The target was a UspA domain-containing protein from unclassified Gammaproteobacteria.

Target sequence: MTNYLVPIDLAEEEFSEKVVGTAVQMATGVEDAQIYLMTVIPGIPAGIDVRYAVRGEMHGSADYPLQEWKEEMSKRLGGFAAEHVPQSMRAGTVVRNGTVYREIVEVAKDLDIGQIVMGAHSPTLADFLLGPNSARVARHAGCTVTVVREK

Starting minibinder sequence: HSNILRLSVIDLKSGITYTLEYDEETKIVTLRVEDANSVTERKYPVDDGNPDIFEIMLSILKEAINSN

Here is the predicted structure of the unmutated complex.
């Protein structure tokens, strides 16, 4: 069984379609190929978020708004997977919160991922080969990393 | 194979795929450049001088992309 992890940015749907499409093409003809789609919610208030702290929900307030965000992202990611990943290789979706590259590396370990397929979308950094998140994933991942770029 | 570090870059504009593999047992980096019509390979032995293998792979990749 070959497990693929495809991190995408739902704010960049057109490019994410190309990245997922590339992963599906790579997995085509691979016996028992399974694809997980993933997204990372960045900028999570792990400590204090003034809006939620003011409501007096300090102990559980960050968990409650984050849980709603995770559920919404999970629904959107699930719909994206249903549209772009064939059912035969659609293993599931993962929504994480935190530092983008760290969460990707951690999920790849947890799911025993054999290959990460991710995009490098950084038009303002013309000389960058991989973009900052994909370079950090490639350096720290314990598995094959494929970077999809569109210069 | 746990002895192989592999990084691939797929350039959607050119249709070229660059694959770098480092074999820890042989200490060789292999660059594979592939498009719809051809596949080429080059091999780069890595010296024992405590190298940052990832940076060596990136340097090889940068030259390959700039040459295409």
């Amino acid at each position: 069984m070959t497990n693929y992890l495809v991190p995408i940015d739902l704010a960049e749907e057109e490019f994410s379609e190309k990245v997922v499409g590339t992963a599906v093409q790579m997995a085509t003809g691979v016996e028992d190929a399974q694809i997980y789609l993933m997204t990372v919610i960045p900028g999570i208030p792990a400590g204090i978020d003034v809006r939620y702290a003011v409501r007096g929900e300090m102990h559980g307030s960050a968990d409650y708004p984050l849980q709603e965000w995770k559920e919404e992202m999970s629904k959107r990611l699930g719909g994206f997977a249903a549209e772009h990943v064939p059912q035969s290789m659609r293993a599931g979706t993962v929504v994480r919160n935190g530092t983008v590259y760290r969460e990707i590396v951690e999920v790849a370990k947890d799911l025993d991922i054999g290959q990460i397929v991710m995009g490098a979308h950084s038009p303002t950094l013309a000389d960058f080969l991989l973009g900052p998140n994909s370079a950090r994933v490639a350096r720290h991942a314990g598995c094959t990393v494929t970077v999809v770029r569109e210069k | 194979h746990s002895n192989i570090l592999r990084l691939s870059v797929i350039d959607l504009k050119s249709g070229i795929t660059y694959t770098l593999e480092y074999d820890e047992e042989t200490k060789i980096v292999t660059l594979r450049v592939e498009d719809a019509n051809s596949v080429t390979e080059r091999k780069y032995p890595v010296d024992d001088g405590n190298p940052d293998i990832f940076e060596i792979m990136l340097s090889i990749l940068k030259e390959a992309i700039n040459s295409n």

Nothing was measured: all structures and outcomes here were computed predictions.

Lys13Asp changed a binder loop residue that had no steady contact with the target. Following the edit, the binder was predicted to bind about as strongly as before. Asp13 rested against target Lys151 and hydrogen-bonded to its backbone, but also lay near the negatively charged target Glu150, so gain and repulsion may have cancelled. The starting design was kept.

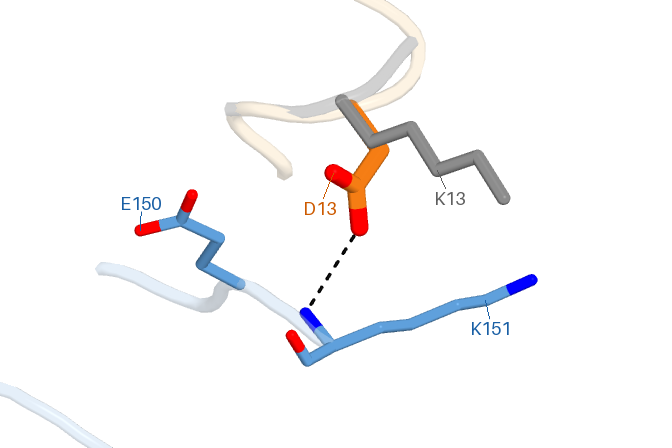
Lys13Asp, with the old side chain in gray, the new one in orange, and target Glu150 and Lys151 in blue. In every panel, a dashed line is a polar contact in that particular model; only those that persist from model to model count as bonds in the text.

Ile10Leu fell in the binder's first strand, where Ile10 packed against target Thr146 and made backbone hydrogen bonds with target Val147 and Arg149. When introduced, the edit impaired predicted binding, and it was dropped. Leu10 kept the backbone bonds but lost the packing. This site probably suited a side chain branched at the beta carbon, a shape that also favors strands.

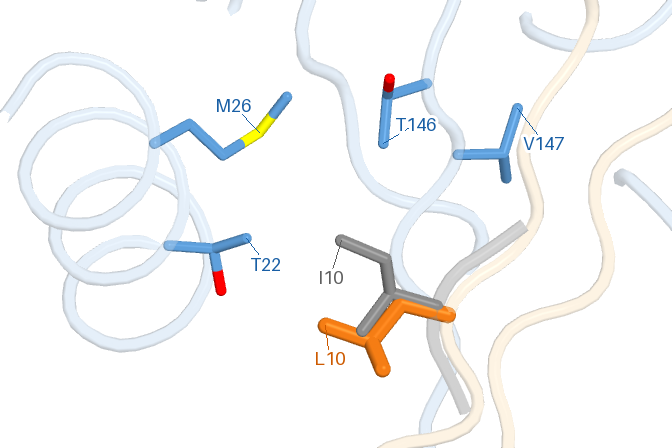
Ile10Leu beside target Thr22, Met26, Thr146 and Val147.

Leu5Lys + Ile10Val + Glu55Gln spanned a loop, the first strand and the helix of the binder. Leu5 had no steady partner, Ile10 lay against target Thr146, and Glu55 formed a salt bridge with target Arg139. With these edits made, recognition of the target was predicted to improve, and the variant became the best design so far. Lys5 hydrogen-bonded to the backbone of target Ala138, Arg139 and Ala141, around a helix end where exposed carbonyls can welcome a positive charge. Val10 kept its backbone bonds and traded Thr146 for target Thr22 and Val148. Gln55 gave up the salt bridge, while binder Phe54 gained contact with target Ala135. The new contacts plausibly outweighed the losses, but no edit could be credited alone.

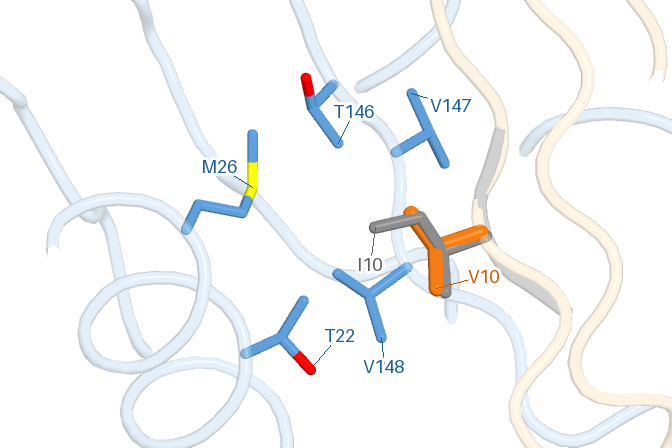
Ile10Val among target Thr22, Met26, Thr146, Val147 and Val148.

Leu7Ala + Phe54Thr + Leu61Ile altered hydrophobic binder residues. Strand residue Leu7 touched target Val145; in the helix, Phe54 covered target Ala135, Ala138 and Arg139, and Leu61 met target Leu129. The variant gave a large predicted affinity loss and was discarded. Ala7 only grazed Val145, Thr54 held only Arg139, and Ile61 had no steady contact. Reduced hydrophobic burial was the likely cost, despite a new salt bridge from binder Asp11 to target Arg149.

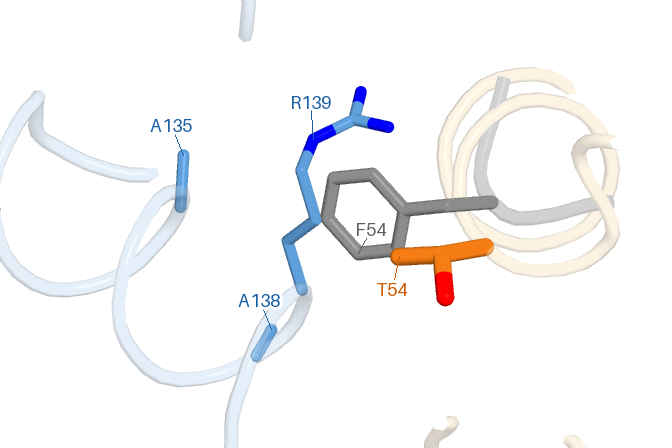
Phe54Thr opposite target Ala135, Ala138 and Arg139.

Asp11Glu lengthened a binder strand residue that only brushed target Arg149 and Lys151. Modelled affinity roughly matched the best design so far, which stayed unchanged. Glu11 formed a salt bridge with Arg149 and leaned on Lys151, and binder Lys13 gained contacts with target Glu150 and Lys151. These largely polar interactions may have been worth little in competition with water.

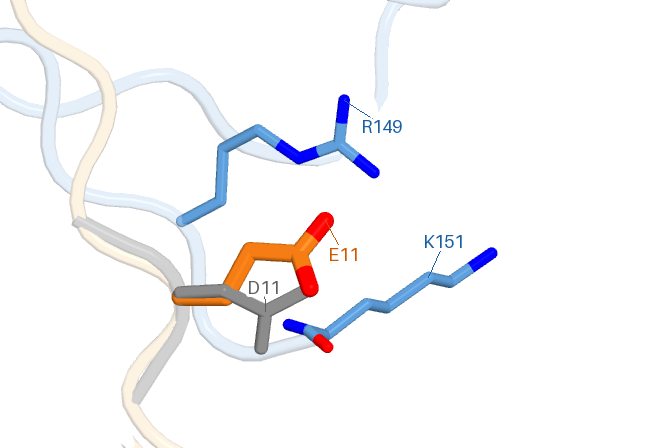
Asp11Glu beside target Arg149 and Lys151.

Arg6Gln + Ser8Pro + Lys62Val involved the binder's first strand and helix. Arg6 hydrogen-bonded to target Thr144 and paired with the backbone of target Val145, Ser8 paired with target Val145 and Val147, and Lys62 touched target Leu129. The edits greatly weakened predicted affinity and were dropped. The binder could no longer be placed reliably on the target. Proline lacks the amide hydrogen needed for strand pairing, making Pro8 the leading suspect, although it was not tested alone.

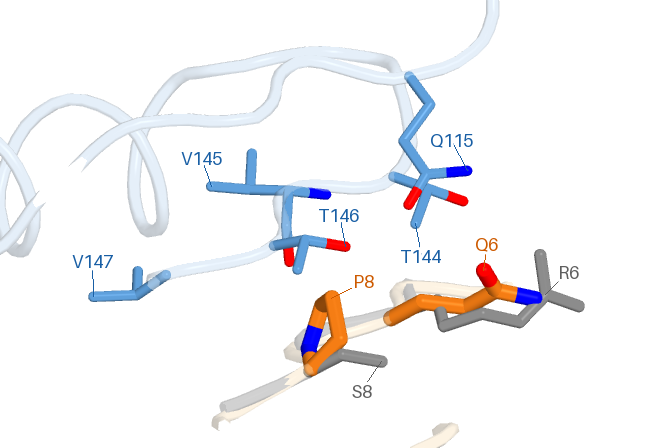
Ser8Pro and Arg6Gln laid onto the earlier design's pose, near target Gln115 and Thr144 through Val147.

Ile65Met changed a binder helix residue that rested on target Leu129. Following the edit, the binder was expected to bind about as strongly as before, so Ile65 stayed. Met65 contacted target Arg149 instead, apparently an even exchange of one packing partner for another.

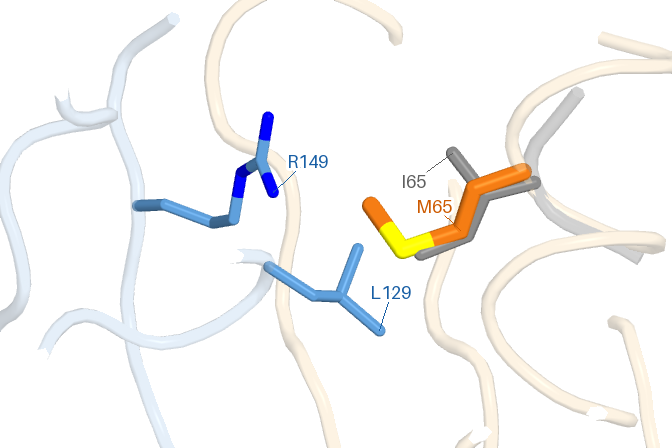
Ile65Met with target Leu129 and Arg149.

Lys5Leu + Leu7Trp + Leu61Tyr replaced the binder lysine that bonded to the target backbone around Arg139, plus the leucines touching target Val145 and Leu129. When introduced, the edits severely impaired predicted binding, and none was kept. Leu5 scarcely reached target Ala138, Trp7 lay against target Ala138 and Val145, and Tyr61 only skimmed target Arg149. The lost lysine hydrogen bonds, a poor fit of the bulky rings, or both could have been responsible.

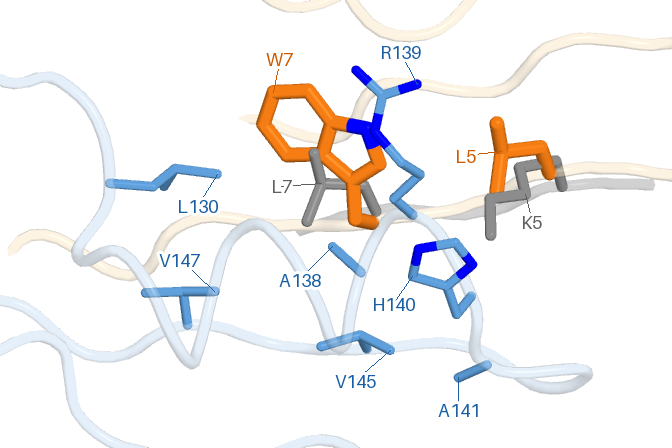
Leu7Trp and Lys5Leu near target Leu130, Ala138, Arg139, Ala141 and Val145.

Val10Ile + Lys13Glu + Ala64Leu covered the binder's strand, loop and helix. Val10 contacted target Thr22 and Val148, Lys13 grazed target Glu150, and Ala64 had no steady partner. With these edits made, predicted recognition deteriorated, and the variant was set aside. Ile10 returned to target Thr146, Glu13 hardly met target Lys151, and Leu64 found no partner. Binder Ile4 and Phe54 gained packing, but hydrogen bonds from binder Lys5 to target Arg139 and binder Arg6 to target Thr144 disappeared. Those losses and the shift at position 10 may both have contributed.

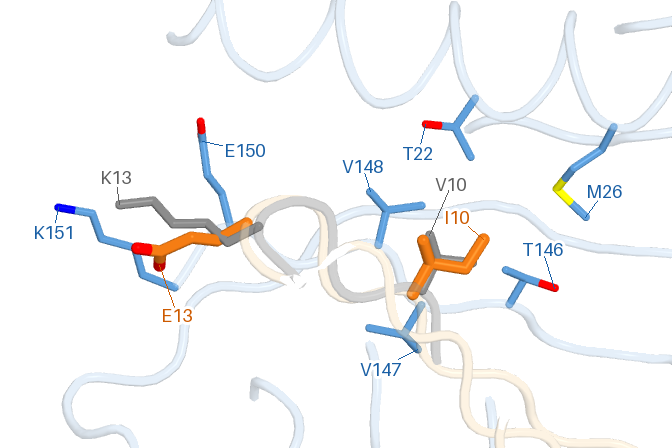
Val10Ile and Lys13Glu with target Thr22, Thr146, Val148, Glu150 and Lys151.

Lys13Asp was next made on the best design so far, where binder Lys13 lightly touched target Glu150. The variant gave approximate parity in predicted affinity and was not adopted. Asp13 lay against Glu150 and hydrogen-bonded to the backbone of target Lys151; the neighboring negative charges again seemed to offset any benefit.

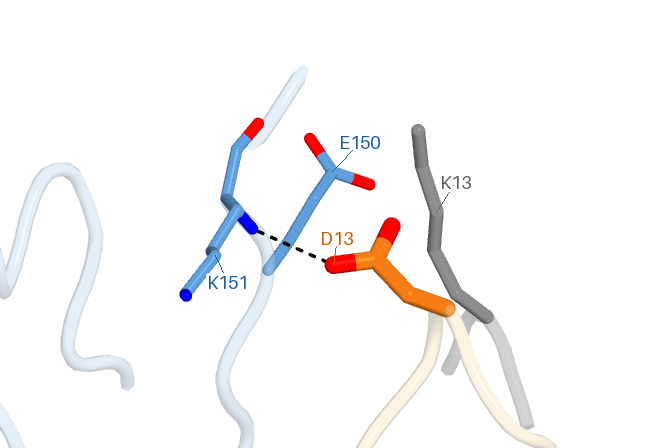
Lys13Asp beside target Glu150 and Lys151.

Lys5Val + Phe54Met + Leu61Ala changed the binder's loop link to the target backbone around Arg139, its ring over target Ala135, Ala138 and Arg139, and a helix contact with target Leu129. Computed affinity fell far below the best design so far, and the edits were discarded. Val5 and Ala61 had no steady contacts, Met54 missed Ala135, and binder Leu7 lost target Val145, although binder Asp11 gained a salt bridge to target Arg149. A looser hold around the target helix was a plausible cause.

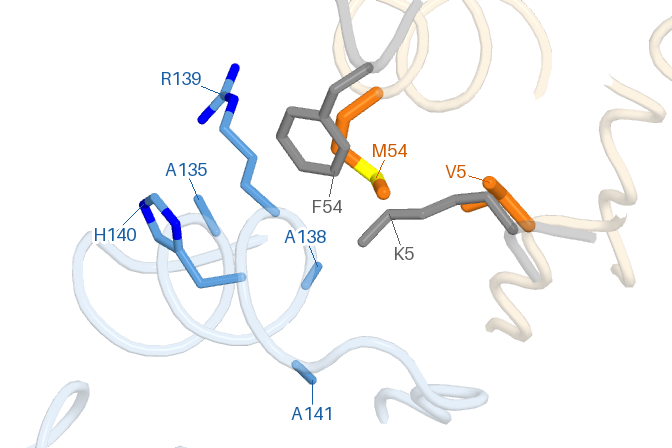
Phe54Met and Lys5Val around target Ala135 and Ala138 through Ala141.

Arg6Leu replaced the binder strand residue that both packed against and hydrogen-bonded to target Thr144. The edit weakened predicted affinity and was dropped. Leu6 preserved the packing and the backbone pairing with target Val145, but the bond to Thr144 vanished, as did that from binder Lys5 to the backbone of target Arg139. This suggested that the polar end of arginine mattered, perhaps partly by steadying its neighbor.

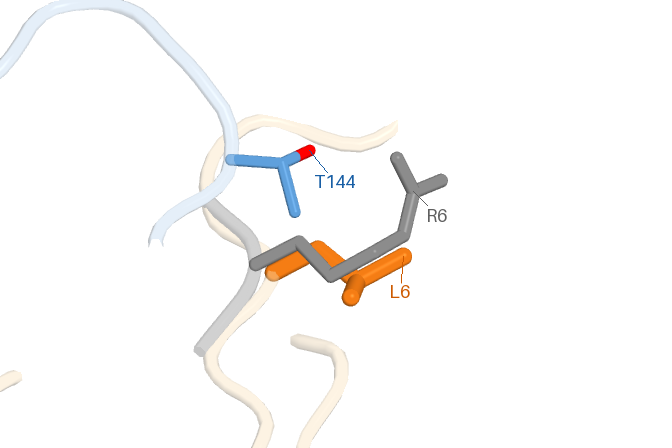
Arg6Leu next to target Thr144.

Val10Ile + Leu12Lys + Gln55Ile again spanned the binder's strand, loop and helix. Val10 touched target Thr22 and Val148, Leu12 lay against target Lys18 and Val148, and Gln55 brushed target Arg139. With these edits made, predicted recognition deteriorated sharply, and none was carried forward. Ile10 shifted to target Thr146, Lys12 kept Val148 but exchanged Lys18 for a hydrogen bond to Thr22, and Ile55 remained marginal. A positive charge in a partly hydrophobic site near target Lys18 may have been costly, though its effect was not isolated.

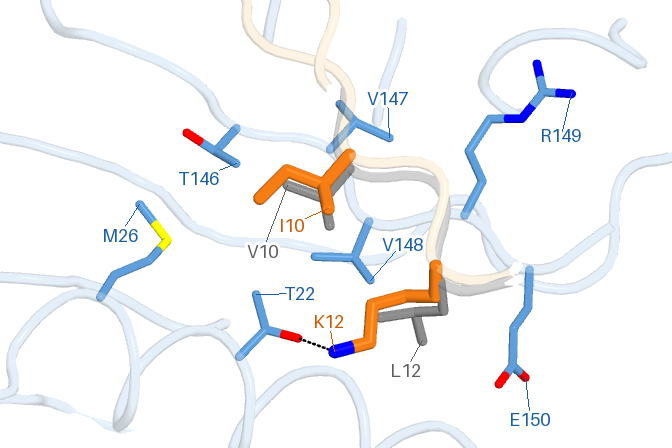
Leu12Lys and Val10Ile with target Thr22, Met26 and Thr146 through Glu150.

Leu61Ala shortened a binder helix residue that sat against target Leu129. The variant came out near parity in predicted affinity, and Leu61 stayed. Ala61 hardly reached Leu129 and binder Leu7 lost target Val145, but binder Val9, Asp11 and Lys13 picked up target Leu129, Arg149 and Lys151, respectively, perhaps in compensation. This tolerance pointed toward Lys5Val, Phe54Met or the combination as the source of the earlier large loss involving Leu61Ala.

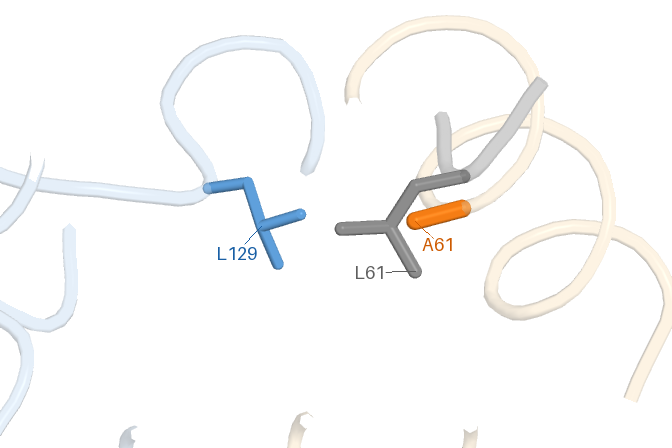
Leu61Ala opposite target Leu129.

Ser8Ile fell in the middle of the binder's paired strand, where Ser8 touched target Thr146 and made backbone hydrogen bonds with target Val145 and Val147. Predicted affinity increased relative to the best design so far, and this variant took its place. Ile8 retained the pairing and packed across both target Thr144 and Thr146, although binder Leu7 lost contact with Val145. Isoleucine probably helped by favoring the strand conformation and covering the threonine methyl groups.

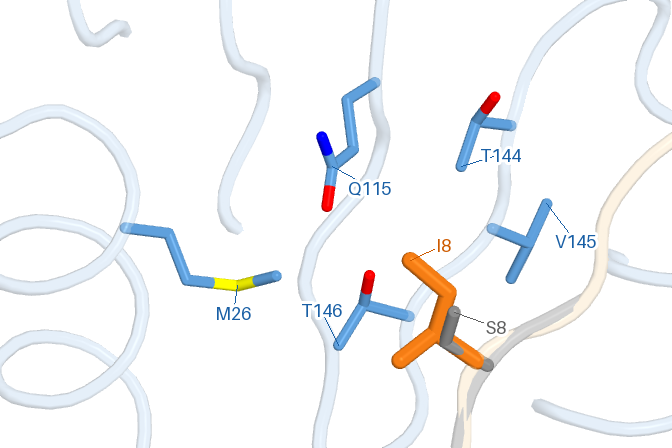
Ser8Ile among target Met26, Gln115, Thr144, Val145 and Thr146.

Ile4Leu + Val10Glu + Phe54Asp altered nonpolar binder contacts. Loop residue Ile4 touched target Ala138, Val10 met target Thr22 and Val148, and Phe54 covered target Leu130, Ala135, Ala138 and Arg139. The edits greatly weakened predicted affinity and were discarded. No reliable bound arrangement emerged, so new contacts could not be read. Burying carboxylates at hydrophobic sites was the likely penalty, but the blame could not be divided.

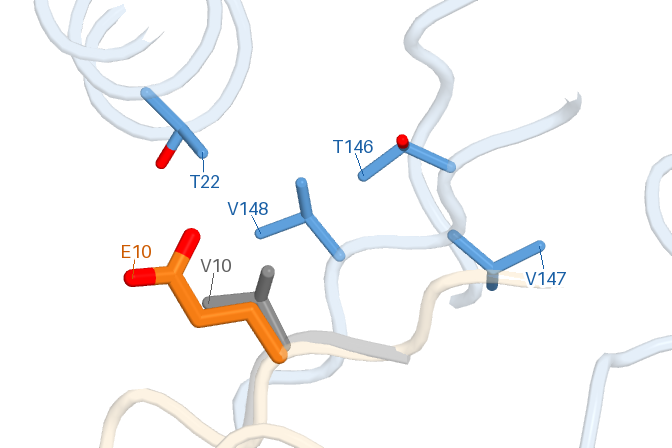
Val10Glu laid onto the earlier design's pose, with target Thr22, Thr146, Val147 and Val148.

Pro51Thr changed a binder loop residue with no lasting target contact. Following the edit, the binder was predicted to bind about as strongly as before, and Pro51 was retained. Thr51 found no partner either, which probably explained the indifference.

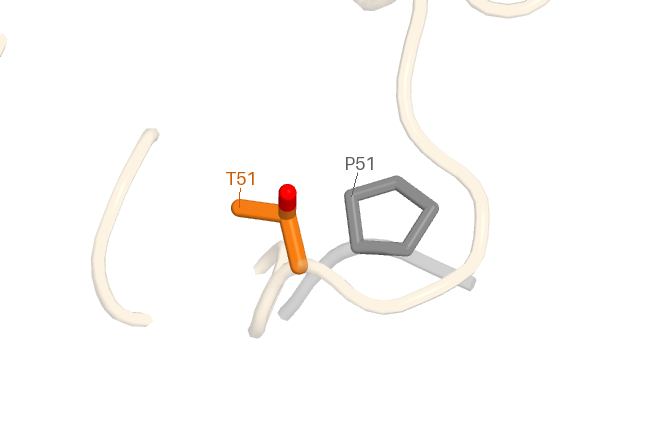
Pro51Thr, with no target residue close enough to be drawn.

Ser14Thr added a methyl group to another binder loop residue without a steady partner. When introduced, it had essentially no effect on predicted binding and was not kept. Thr14 likewise did not engage the target, and a new contact between binder Lys13 and target Lys151 appeared to add little.

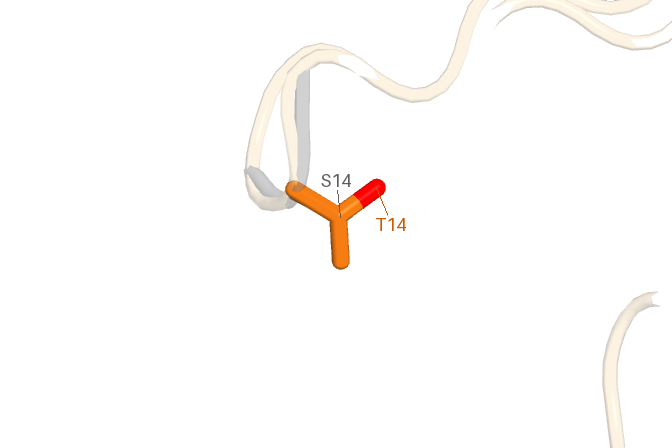
Ser14Thr, with no target residue near enough to show.

Lys13Asp was made on the design carrying Ile8, where binder Lys13 still grazed target Glu150. With the edit made, predicted recognition continued about unaltered, and Lys13 stayed. Asp13 again bonded to the backbone of target Lys151, and both it and binder Leu12 touched Glu150. As before, charge repulsion may have balanced the added contacts.

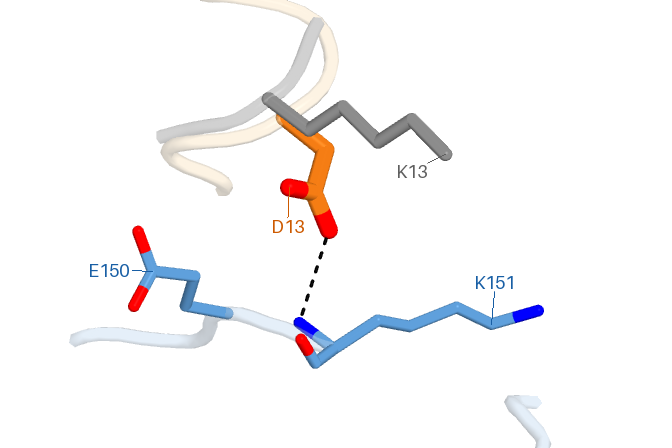
Lys13Asp alongside target Glu150 and Lys151.

The best design overall carried Leu5Lys + Ser8Ile + Ile10Val + Glu55Gln. It was predicted to bind better than the starting design, with a confidently modelled interface.

Final sequence: HSNIKRLIVVDLKSGITYTLEYDEETKIVTLRVEDANSVTERKYPVDDGNPDIFQIMLSILKEAINSN

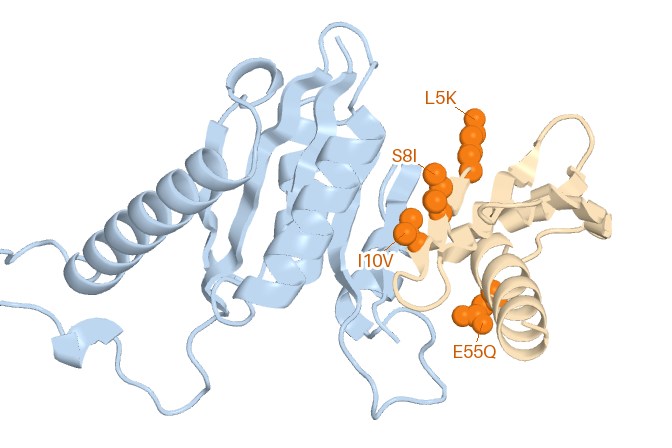
The whole final complex, with the target in pale blue, the binder in pale orange, and side chains that differ from the start as orange spheres.

The predictions favored a binder whose residues 6 to 12 paired, backbone to backbone, with target Val145, Val147 and Arg149. Along that stretch they preferred a hydrogen-bonding arginine at 6, a beta-branched hydrophobic residue at 8 over target Thr144 and Thr146, and a beta-branched residue at 10. Valine at 10 and leucine at 12, both against target Val148, looked suitable, though the evidence came from combined edits.

Beside the strand, the favored binder laid aromatic Phe54 over target Leu130, Ala135, Ala138 and Arg139, with binder Asp52 forming a salt bridge to Arg139. Binder Leu58 covered target Leu130, and binder Leu61 and Lys62 met target Leu129. Lysine at binder position 5 accompanied a gain, and variants replacing it fared far worse, but it was never changed alone and its hydrogen bonds were not among the final design's steady contacts.

The predictions argued against leucine at binder positions 6 or 10 and, less directly, against proline in the paired strand, charges at 10, 12 or 54, and trimming several hydrophobic contacts together. Single edits at 11, 13, 14, 51, 61 and 65 made little difference. Overall, they favored intact strand pairing with well-fitted nonpolar side chains over extra polar contacts at the end of the target chain.